User: The target is a sigma-70 family RNA polymerase sigma factor from Chitinophaga, and the chain shown may be only one domain of it.
Target sequence: MHLQLNNLSDKELLLRFRKFREREAAGVLLERYSHLLVAVCLPGLDAQHPADTVFPDLTVRLYNQMQGATGKMNDTIHGTVQQYFGKIRKGSGPQPAVRELEYRIEQAGSNPIEKTALAVRLENALGRLIPEDSELLNEFYLEHITLREIARRRNTAPAQIRERLRGIRQMVAGFMKEAAYE
The binder is a 70-residue minibinder, and its starting design is the first reference.
Starting sequence: DKELKELYKIFRKNKKRFKEDDDDDDGDDLKIFLVLMIKKLAKLAKKEKKKDPLVYFMIKVFINYIIFLL

This is the structural model for those sequences.
């Protein structure tokens, strides 16, 4: 089903969304433009407007705009983003410079295939780890658990956990090199 | 969505943690963190795909942002 939706034009996806309430069609359309949304938003992101606040808010706004907007998706996205940052920067002075916006769009568009391939290769390499090592990575990188606490839980010394992490990183790097030559 | 908000908090906290380690050859720590985040987000996206298309899209946008950071 989703492969068939991916083949539909923007107009066909919007029709399914608006007239037939097919929310999956909206999801396909939004996913198609997610790279553009990120690129257009980059100049507006800063410490006061972080990605984890801005993107959820913009997602809701864009979803609602898609129900009624009559223009092309590119124009809808740009308008929604400009409107959003205009409201939250009210009285703050001029919007990010046009040159900065163009630079960020170029950076976002210049590497997406390579970056996606890197992410896939690294994810595959991480998937080859034994469960104990995968859990160690989750504890250290995601759960922000200290080496001392990990060592305490495993009844070992912090230095041994540090060496295990180094070994895991070396192993993953090896897996990445194998994938690059296949 | 409570799970997604928790993942956003983890991202913000750990992005600062690994970004400040900028004098080593180990951009690998940041890349490992980012891909582990992508994996967690993708698992949540699969769960949310039929349930809430808006949350699904929020996750996909954030994954795309994280891929940009790679």
């Amino acid at each position: 089903m989703h492969l068939q939706l991916n083949n539909l034009s923007d107009k066909e996806l919007l029709l399914r969304f608006r007239k037939f309430r097919e929310r999956e069609a909206a999801g396909v359309l939004l996913e198609r433009y997610s790279h553009l949304l990120v690129a257009v938003c980059l100049p507006g992101l800063d410490a006061q407007h972080p990605a984890d606040t801005v993107f959820p808010d913009l997602t809701v706004r864009l979803y609602n705009q898609m129900q009624g907007a009559t223009g092309k998706m590119n124009d809808t996205i740009h308008g929604t983003v400009q409107q959003y940052f205009g409201k939250i920067r009210k009285g703050s002075g001029p919007q990010p410079a046009v040159r900065e916006l163009e630079y960020r769009i170029e950076q976002a568009g210049s590497n997406p295939i390579e970056k996606t391939a890197l992410a896939v290769r690294l994810e595959n390499a991480l998937g080859r780890l034994i469960p104990e090592d995968s859990e160690l990575l989750n504890e250290f990188y995601l759960e922000h658990i200290t080496l001392r606490e990990i060592a305490r839980r495993r009844n070992t010394a912090p230095a041994q956990i540090r060496e295990r992490l180094r070994g895991i990183r070396q192993m993953v790097a090896g897996f990445m090199k194998e994938a690059a030559y296949e | 969505d409570k799970e997604l908000k928790e993942l956003y908090k983890i991202f913000r906290k750990n992005k600062k943690r690994f970004k400040e380690d900028d004098d080593d050859d180990d951009g690998d720590d940041l890349k490992i963190f980012l891909v582990l985040m992508i994996k967690k987000l993708a698992k949540l996206a699969k769960k949310e795909k039929k349930k809430d298309p808006l949350v699904y899209f929020m996750i996909k946008v954030f994954i795309n942002y994280i891929i940009f950071l790679l």
The structures are modelled, and every effect on binding discussed here rests on a computed interface score, not on an experiment. First trial: p.Asp29Asn/p.Phe62Tyr. What happens?

Model: Predicted binding is unchanged, so the starting design remains the reference. Asp29, on the binder's helix 2, forms a hydrogen bond with the target's Tyr141 and a salt bridge with its Arg169. Asn29 has no charge, so the salt bridge goes, but it hydrogen-bonds to both residues. On helix 3, Phe62 lies against the target's Ala51 and Asp52, and Tyr62 keeps both contacts. A likely reading is that each new side chain is close enough in size and polarity to do the old one's job, although a small gain from one could be hiding a small loss from the other.

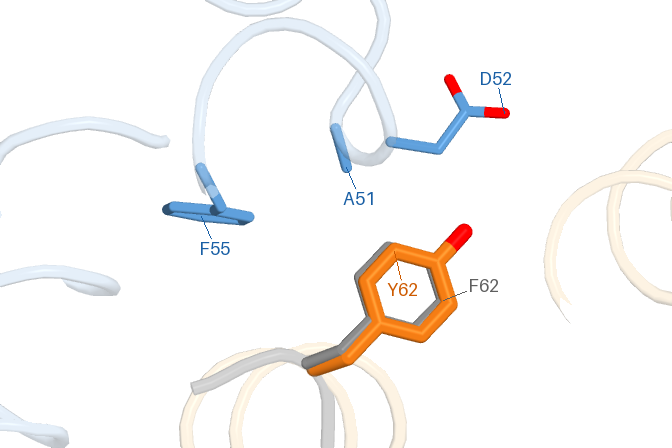
Close-up of p.Phe62Tyr, with the old side chain in gray, the new one in orange and the target's Ala51, Asp52 and Phe55 in blue. Dashes in these pictures mark polar contacts in a single prediction; the text goes by what most predictions agree on, which may be fewer bonds.

User: Next, p.Val61Ala/p.Asn64Tyr, both on helix 3. How does the pair compare with the reference?

Model: It is a poorer predicted binder, and the reference stays. Val61 sits against the target's Leu37 and Phe55, and the smaller Ala61 makes only slight contact there. Asn64 hydrogen-bonds to the target's Ser34 and touches His35. Tyr64 reaches Ser34, His35 and Val38 but no longer has the hydrogen bond. The loss may therefore come from a thinner apolar contact at 61, from the missing polar one at 64, or from both. The trial doesn't separate them.

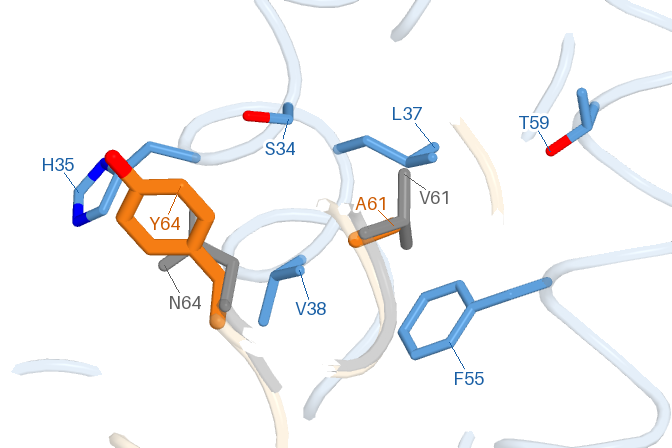
Close-up of p.Val61Ala/p.Asn64Tyr, with the target's Ser34, His35, Leu37, Val38, Phe55 and Thr59.

User: What about p.Lys13Thr, on helix 1?

Model: The predicted effect is neutral, and the reference is still the starting design. Lys13 lies at the margin of the interface, with no more than a light touch on the target's His144, and Thr13 does the same. Nearby, the binder's Asn14 loses its hydrogen bond to the backbone of the target's Tyr141, at no visible cost. The simplest inference is that a side chain with so little contact has little to lose, even when a positive charge goes with it.

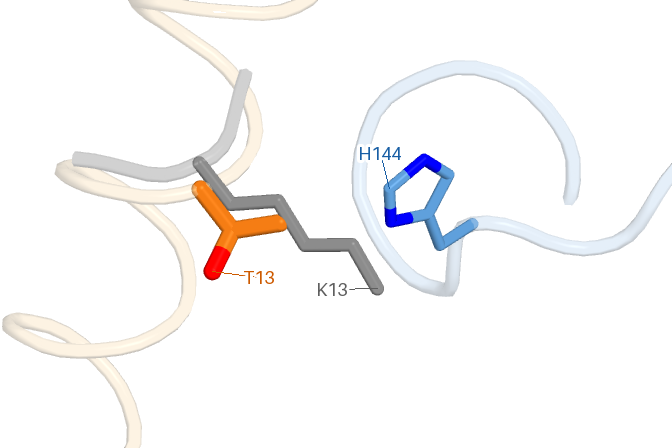
Close-up of p.Lys13Thr, with the target's His144.

User: Then p.Tyr8Glu, near the start of helix 1?

Model: The predicted effect is negative, so this change isn't kept. Tyr8 rests on the target's Asp52 and Pro56. Glu8 still touches Asp52 but loses Pro56, and the binder's Phe62 also gives up its contact with the target's Ala51. Charge offers a reasonable explanation: glutamate places a negative group beside the target's negative Asp52, and it has no aromatic ring to offer the proline.

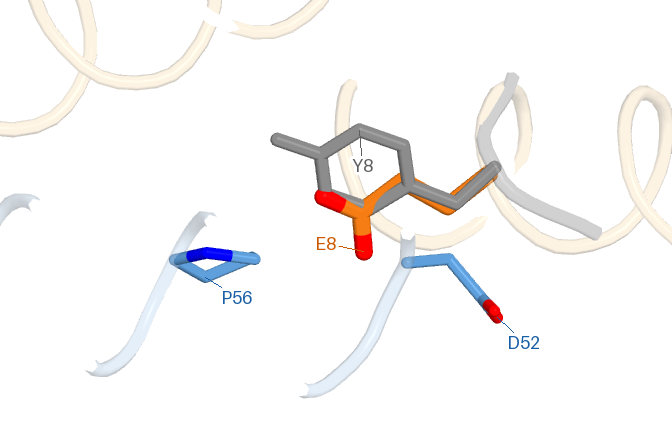
Close-up of p.Tyr8Glu, with the target's Asp52 and Pro56.

User: And p.Ile10Phe, one turn or less further along the same helix?

Model: Predicted binding is reduced, and the reference holds. Ile10 contacts the target's Leu142, and so does Phe10, so the direct contact survives. The changes are in its neighbors: the binder's Arg17 loses its hydrogen bond to the backbone of the target's Phe140, and Asn14 loses the one to the backbone of Tyr141. On helix 3, Tyr56 and Phe57 pick up contacts with the target's Glu31 and Ser34, which evidently don't compensate. Phenylalanine is larger than isoleucine, and the site may simply have no good room for the ring.

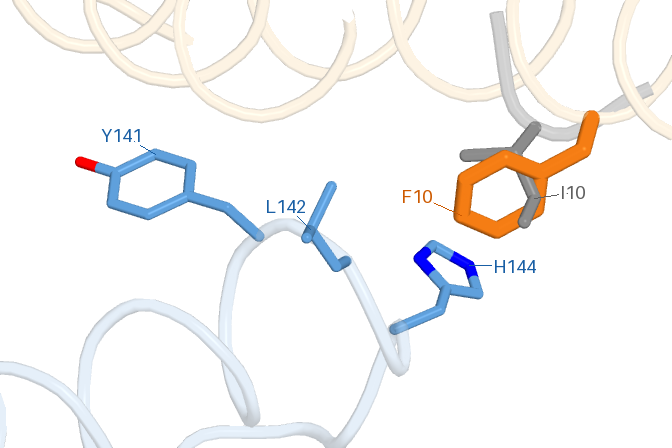
Close-up of p.Ile10Phe, with the target's Tyr141, Leu142 and His144.

User: The next trial is p.Lys31Ile/p.Val61Ala, one change on helix 2 and one on helix 3. Outcome?

Model: This is a much poorer predicted binder, and neither change is carried forward. In the reference, Lys31 only grazes the target's Leu122, while Val61 sits against Leu37 and Phe55. With both changes made, the model no longer places the binder on the target with any confidence, so there are no new contacts worth reading. The pair removes a positive charge at 31 and apolar bulk at 61. Either could contribute, and the result can't be assigned to one of them.

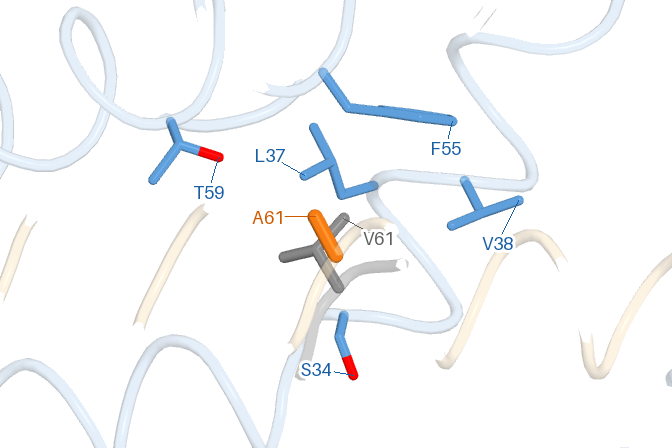
Close-up of p.Val61Ala, with the target's Ser34, Leu37, Val38, Phe55 and Thr59.

User: Now p.Phe62Ile, a single change on helix 3?

Model: The predicted effect is strongly negative, and the reference is unchanged. Phe62 covers the target's Ala51 and Asp52. With Ile62 the model again fails to settle on a reliable placement, so the replacement's contacts can't be described. Isoleucine is apolar too, but it is smaller and has no ring. Since Tyr62 kept the same contacts in the first trial, without a predicted loss for that pair, the aromatic ring is probably what matters here.

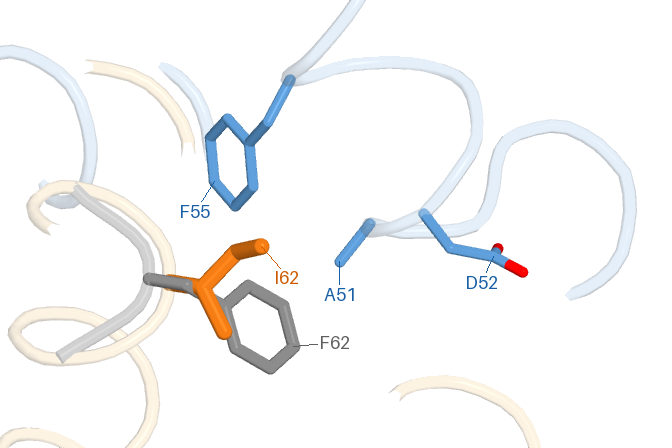
Close-up of p.Phe62Ile, with the target's Ala51, Asp52 and Phe55.

User: Back to helix 1 for p.Ile10Tyr. Does it differ from the reference?

Model: It does: predicted binding is reduced, and Ile10 stays. Tyr10 has only a faint contact with the target's Leu142, where Ile10 has a firm one. Phe57 gains a contact with the target's Glu31, but that doesn't make up the difference. Phe10 kept its hold on Leu142 and was also predicted to be worse, so the shared problem is more likely the bulk of an aromatic side chain than the tyrosine's hydroxyl.

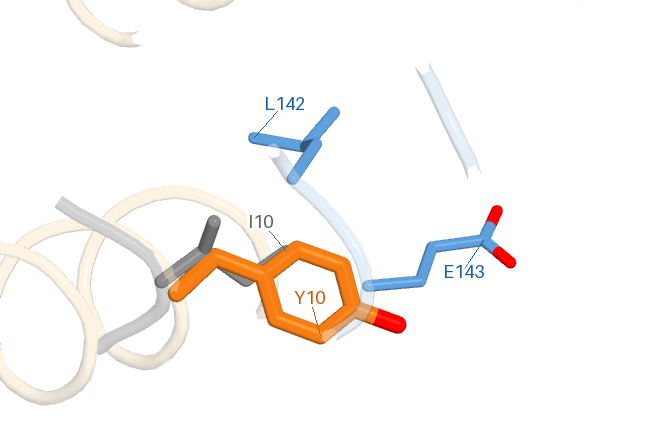
Close-up of p.Ile10Tyr, with the target's Leu142 and Glu143.

User: How does p.Lys31Val/p.Asn64His fare?

Model: The pair is a poorer predicted binder, so the starting design is still the reference. Val31 has the same slight contact with the target's Leu122 that Lys31 has. His64 keeps the hydrogen bond to the target's Ser34 and now leans on Ser34 instead of His35. The binder's Tyr56 even gains a hydrogen bond to the target's Glu31. These contacts don't account for the loss, and the trial doesn't show which change causes it.

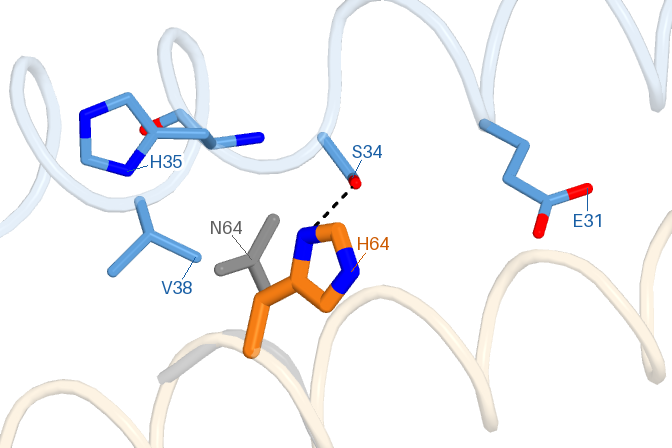
Close-up of p.Asn64His, with the target's Glu31, Ser34, His35 and Val38.

User: What does p.Arg17Gly do, on helix 1?

Model: Predicted binding is unchanged, and the reference keeps Arg17. That is notable given what is removed: Arg17 hydrogen-bonds to the backbone of the target's Phe140 and lies against Phe140 and His144, whereas Gly17 has no lasting contact. Asn14 picks up a contact with His144, which may offset part of the loss. Evidently the arginine's contacts add little to the prediction, so their loss in the p.Ile10Phe trial is unlikely to explain that result alone.

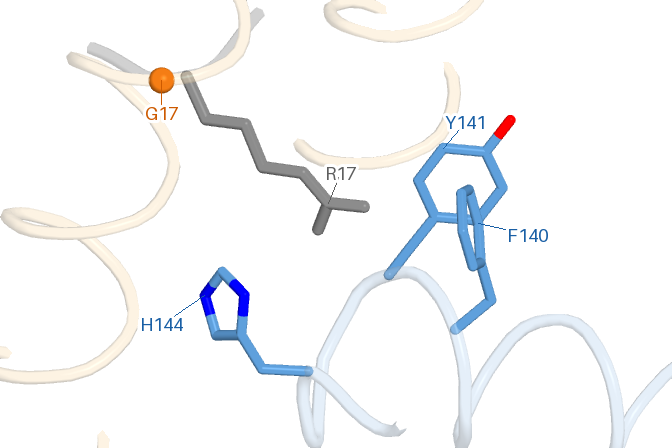
Close-up of p.Arg17Gly, with the target's Phe140, Tyr141 and His144.

User: Next comes p.Asp28Glu/p.Asp29Asn, neighbors on helix 2. Where does that land?

Model: The predicted effect is positive, and the design carrying Glu28 and Asn29 becomes the reference. Asp28 has no steady contact with the target, while the longer Glu28 reaches Arg169. Asn29 exchanges its predecessor's salt bridge with Arg169 for a hydrogen bond and keeps the one to Tyr141. A negative side chain near a positive arginine is a plausible source of the gain. Asn29 gave no net change when paired with Tyr62, which hints at Glu28, but Glu28 was never tried alone.

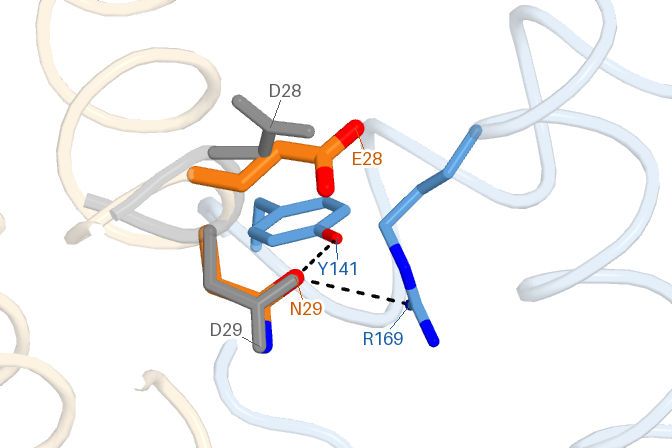
Close-up of p.Asp28Glu/p.Asp29Asn, with the target's Tyr141 and Arg169.

User: On that new reference, what about p.Lys15Tyr in helix 1?

Model: It is a better predicted binder, so Tyr15 joins Glu28 and Asn29 in the reference. The contacts don't explain why. Neither Lys15 nor Tyr15 has a steady contact with the target, and the one recorded gain is elsewhere, where the binder's Tyr56 meets the target's Glu31. The effect could be indirect, acting through the binder itself, but nothing here establishes that.

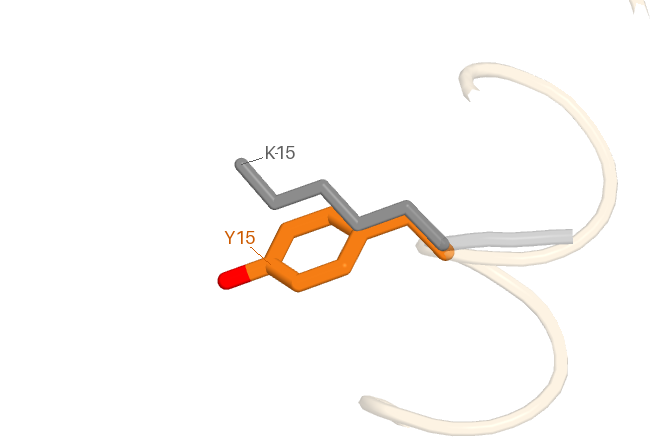
Close-up of p.Lys15Tyr, with no target residue close enough to be drawn.

User: And p.Lys31Tyr, on helix 2?

Model: Predicted binding is greatly reduced, and Lys31 stays in the reference. Tyr31 actually makes firmer contact with the target's Leu122 than the lysine did, and Lys39 gains one with Glu123. More contact clearly doesn't mean a better prediction here. Valine and isoleucine at 31 also appeared in losing designs, each with a second change. All three replacements lack lysine's positive charge, so that charge may be useful, though the contacts don't show how.

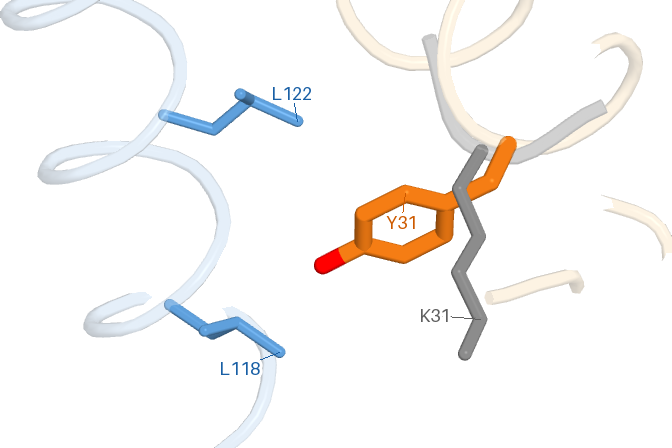
Close-up of p.Lys31Tyr, with the target's Leu118 and Leu122.

User: How about p.Leu36Trp, also on helix 2?

Model: The predicted effect is strongly negative, and the reference doesn't move. Leu36 touches four target residues: Leu126, Leu137, Tyr141 and Leu142. Trp36 retains three and loses Tyr141. One lost contact seems small beside the size of the drop. Tryptophan is far bulkier than leucine, so the likeliest inference is that this enclosed apolar site can't take it comfortably.

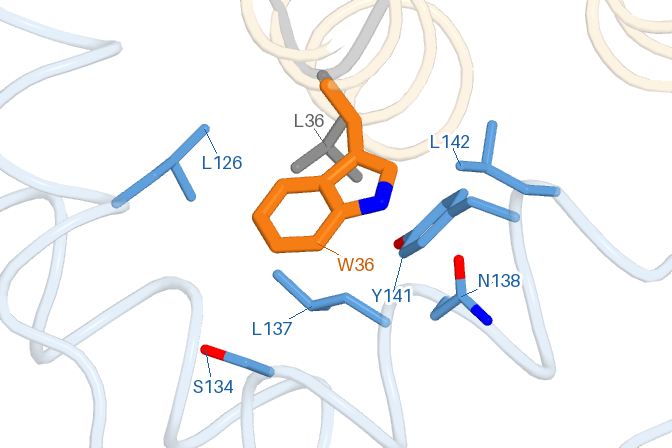
Close-up of p.Leu36Trp, with the target's Leu126, Ser134, Leu137, Asn138, Tyr141 and Leu142.

User: Then p.Val35Gly, right beside it?

Model: Predicted binding is improved, and Gly35 enters the reference. Val35 contacts the target's Ala119, Leu122, Glu123 and Leu126, while Gly35 only brushes Leu122 and Leu126. The binder's Ile32, however, gains Leu137 and Val172, and Asn29 gains a hydrogen bond to Arg169. Perhaps less bulk at 35 lets these neighbors engage the target more fully. Glycine usually loosens a helix, a risk to remember even where the prediction is favorable.

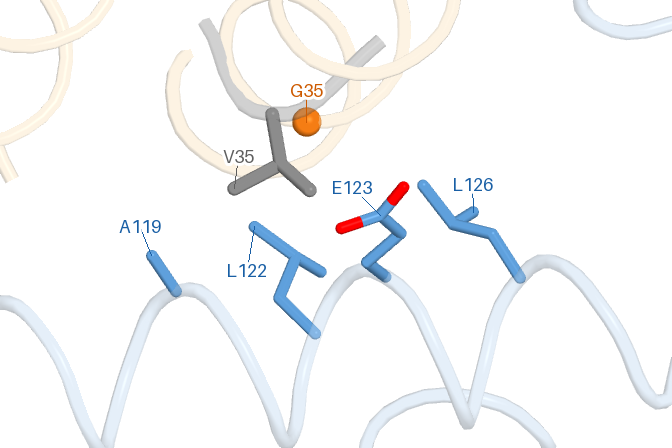
Close-up of p.Val35Gly, with the target's Ala119, Leu122, Glu123 and Leu126.

User: Which design is the best overall, and what does it contain?

Model: The best is the last reference, which carries p.Lys15Tyr/p.Asp28Glu/p.Asp29Asn/p.Val35Gly. It is a far better predicted binder than the starting design, and its modelled interface is confident.
Final sequence: DKELKELYKIFRKNYKRFKEDDDDDDGENLKIFLGLMIKKLAKLAKKEKKKDPLVYFMIKVFINYIIFLL

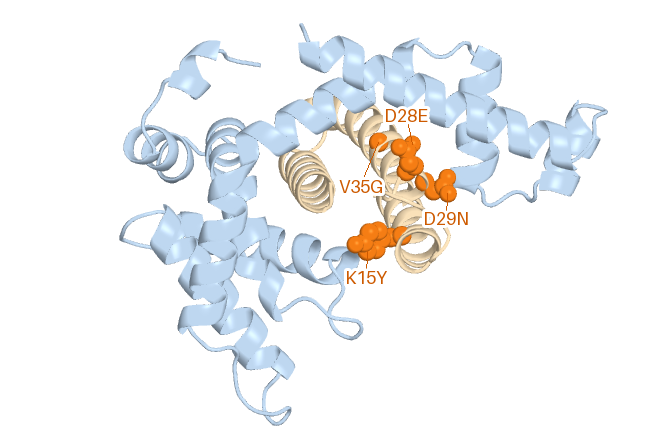
The whole final complex, with the target in pale blue, the binder in pale orange and the side chains that differ from the start as orange spheres.

User: What, then, does this target want from a binder?

Model: The predictions favor an apolar core with polar contacts around it. On helix 3, Phe57, Val61, Phe62, Tyr65 and Phe68 cover a greasy surface that includes the target's Leu37, Leu42 and Phe55. Position 62 appears to need an aromatic ring: isoleucine fails badly, and tyrosine is tolerated in the one pair that tests it. Keeping Val61 and Asn64 is the cautious choice, since their replacements were tried only in losing pairs.

On helix 2, Leu36 fits among the target's Leu126, Leu137, Tyr141 and Leu142, and tryptophan there is strongly disfavored. Ile32 supports it, and glycine at 35 is preferred to valine. Lys31 is best left alone. Near the target's Arg169 and Tyr141, Glu28 with Asn29 is favored as a pair.

On helix 1, Ile10 suits the target's Leu142 better than a bulky aromatic does, and Tyr8 suits Asp52 and Pro56 better than a negative glutamate. Positions 13 and 17 tolerate change, while Tyr15 helps for reasons the contacts don't reveal. Two salt bridges, from the binder's Arg12 to the target's Asp52 and from Lys60 to Glu31, persist in the final model. They make sense by charge, but no trial tests them.

The things to avoid are oversized rings in tight apolar sites, negative charge beside the target's Asp52, and the assumption that more contact always means stronger predicted binding.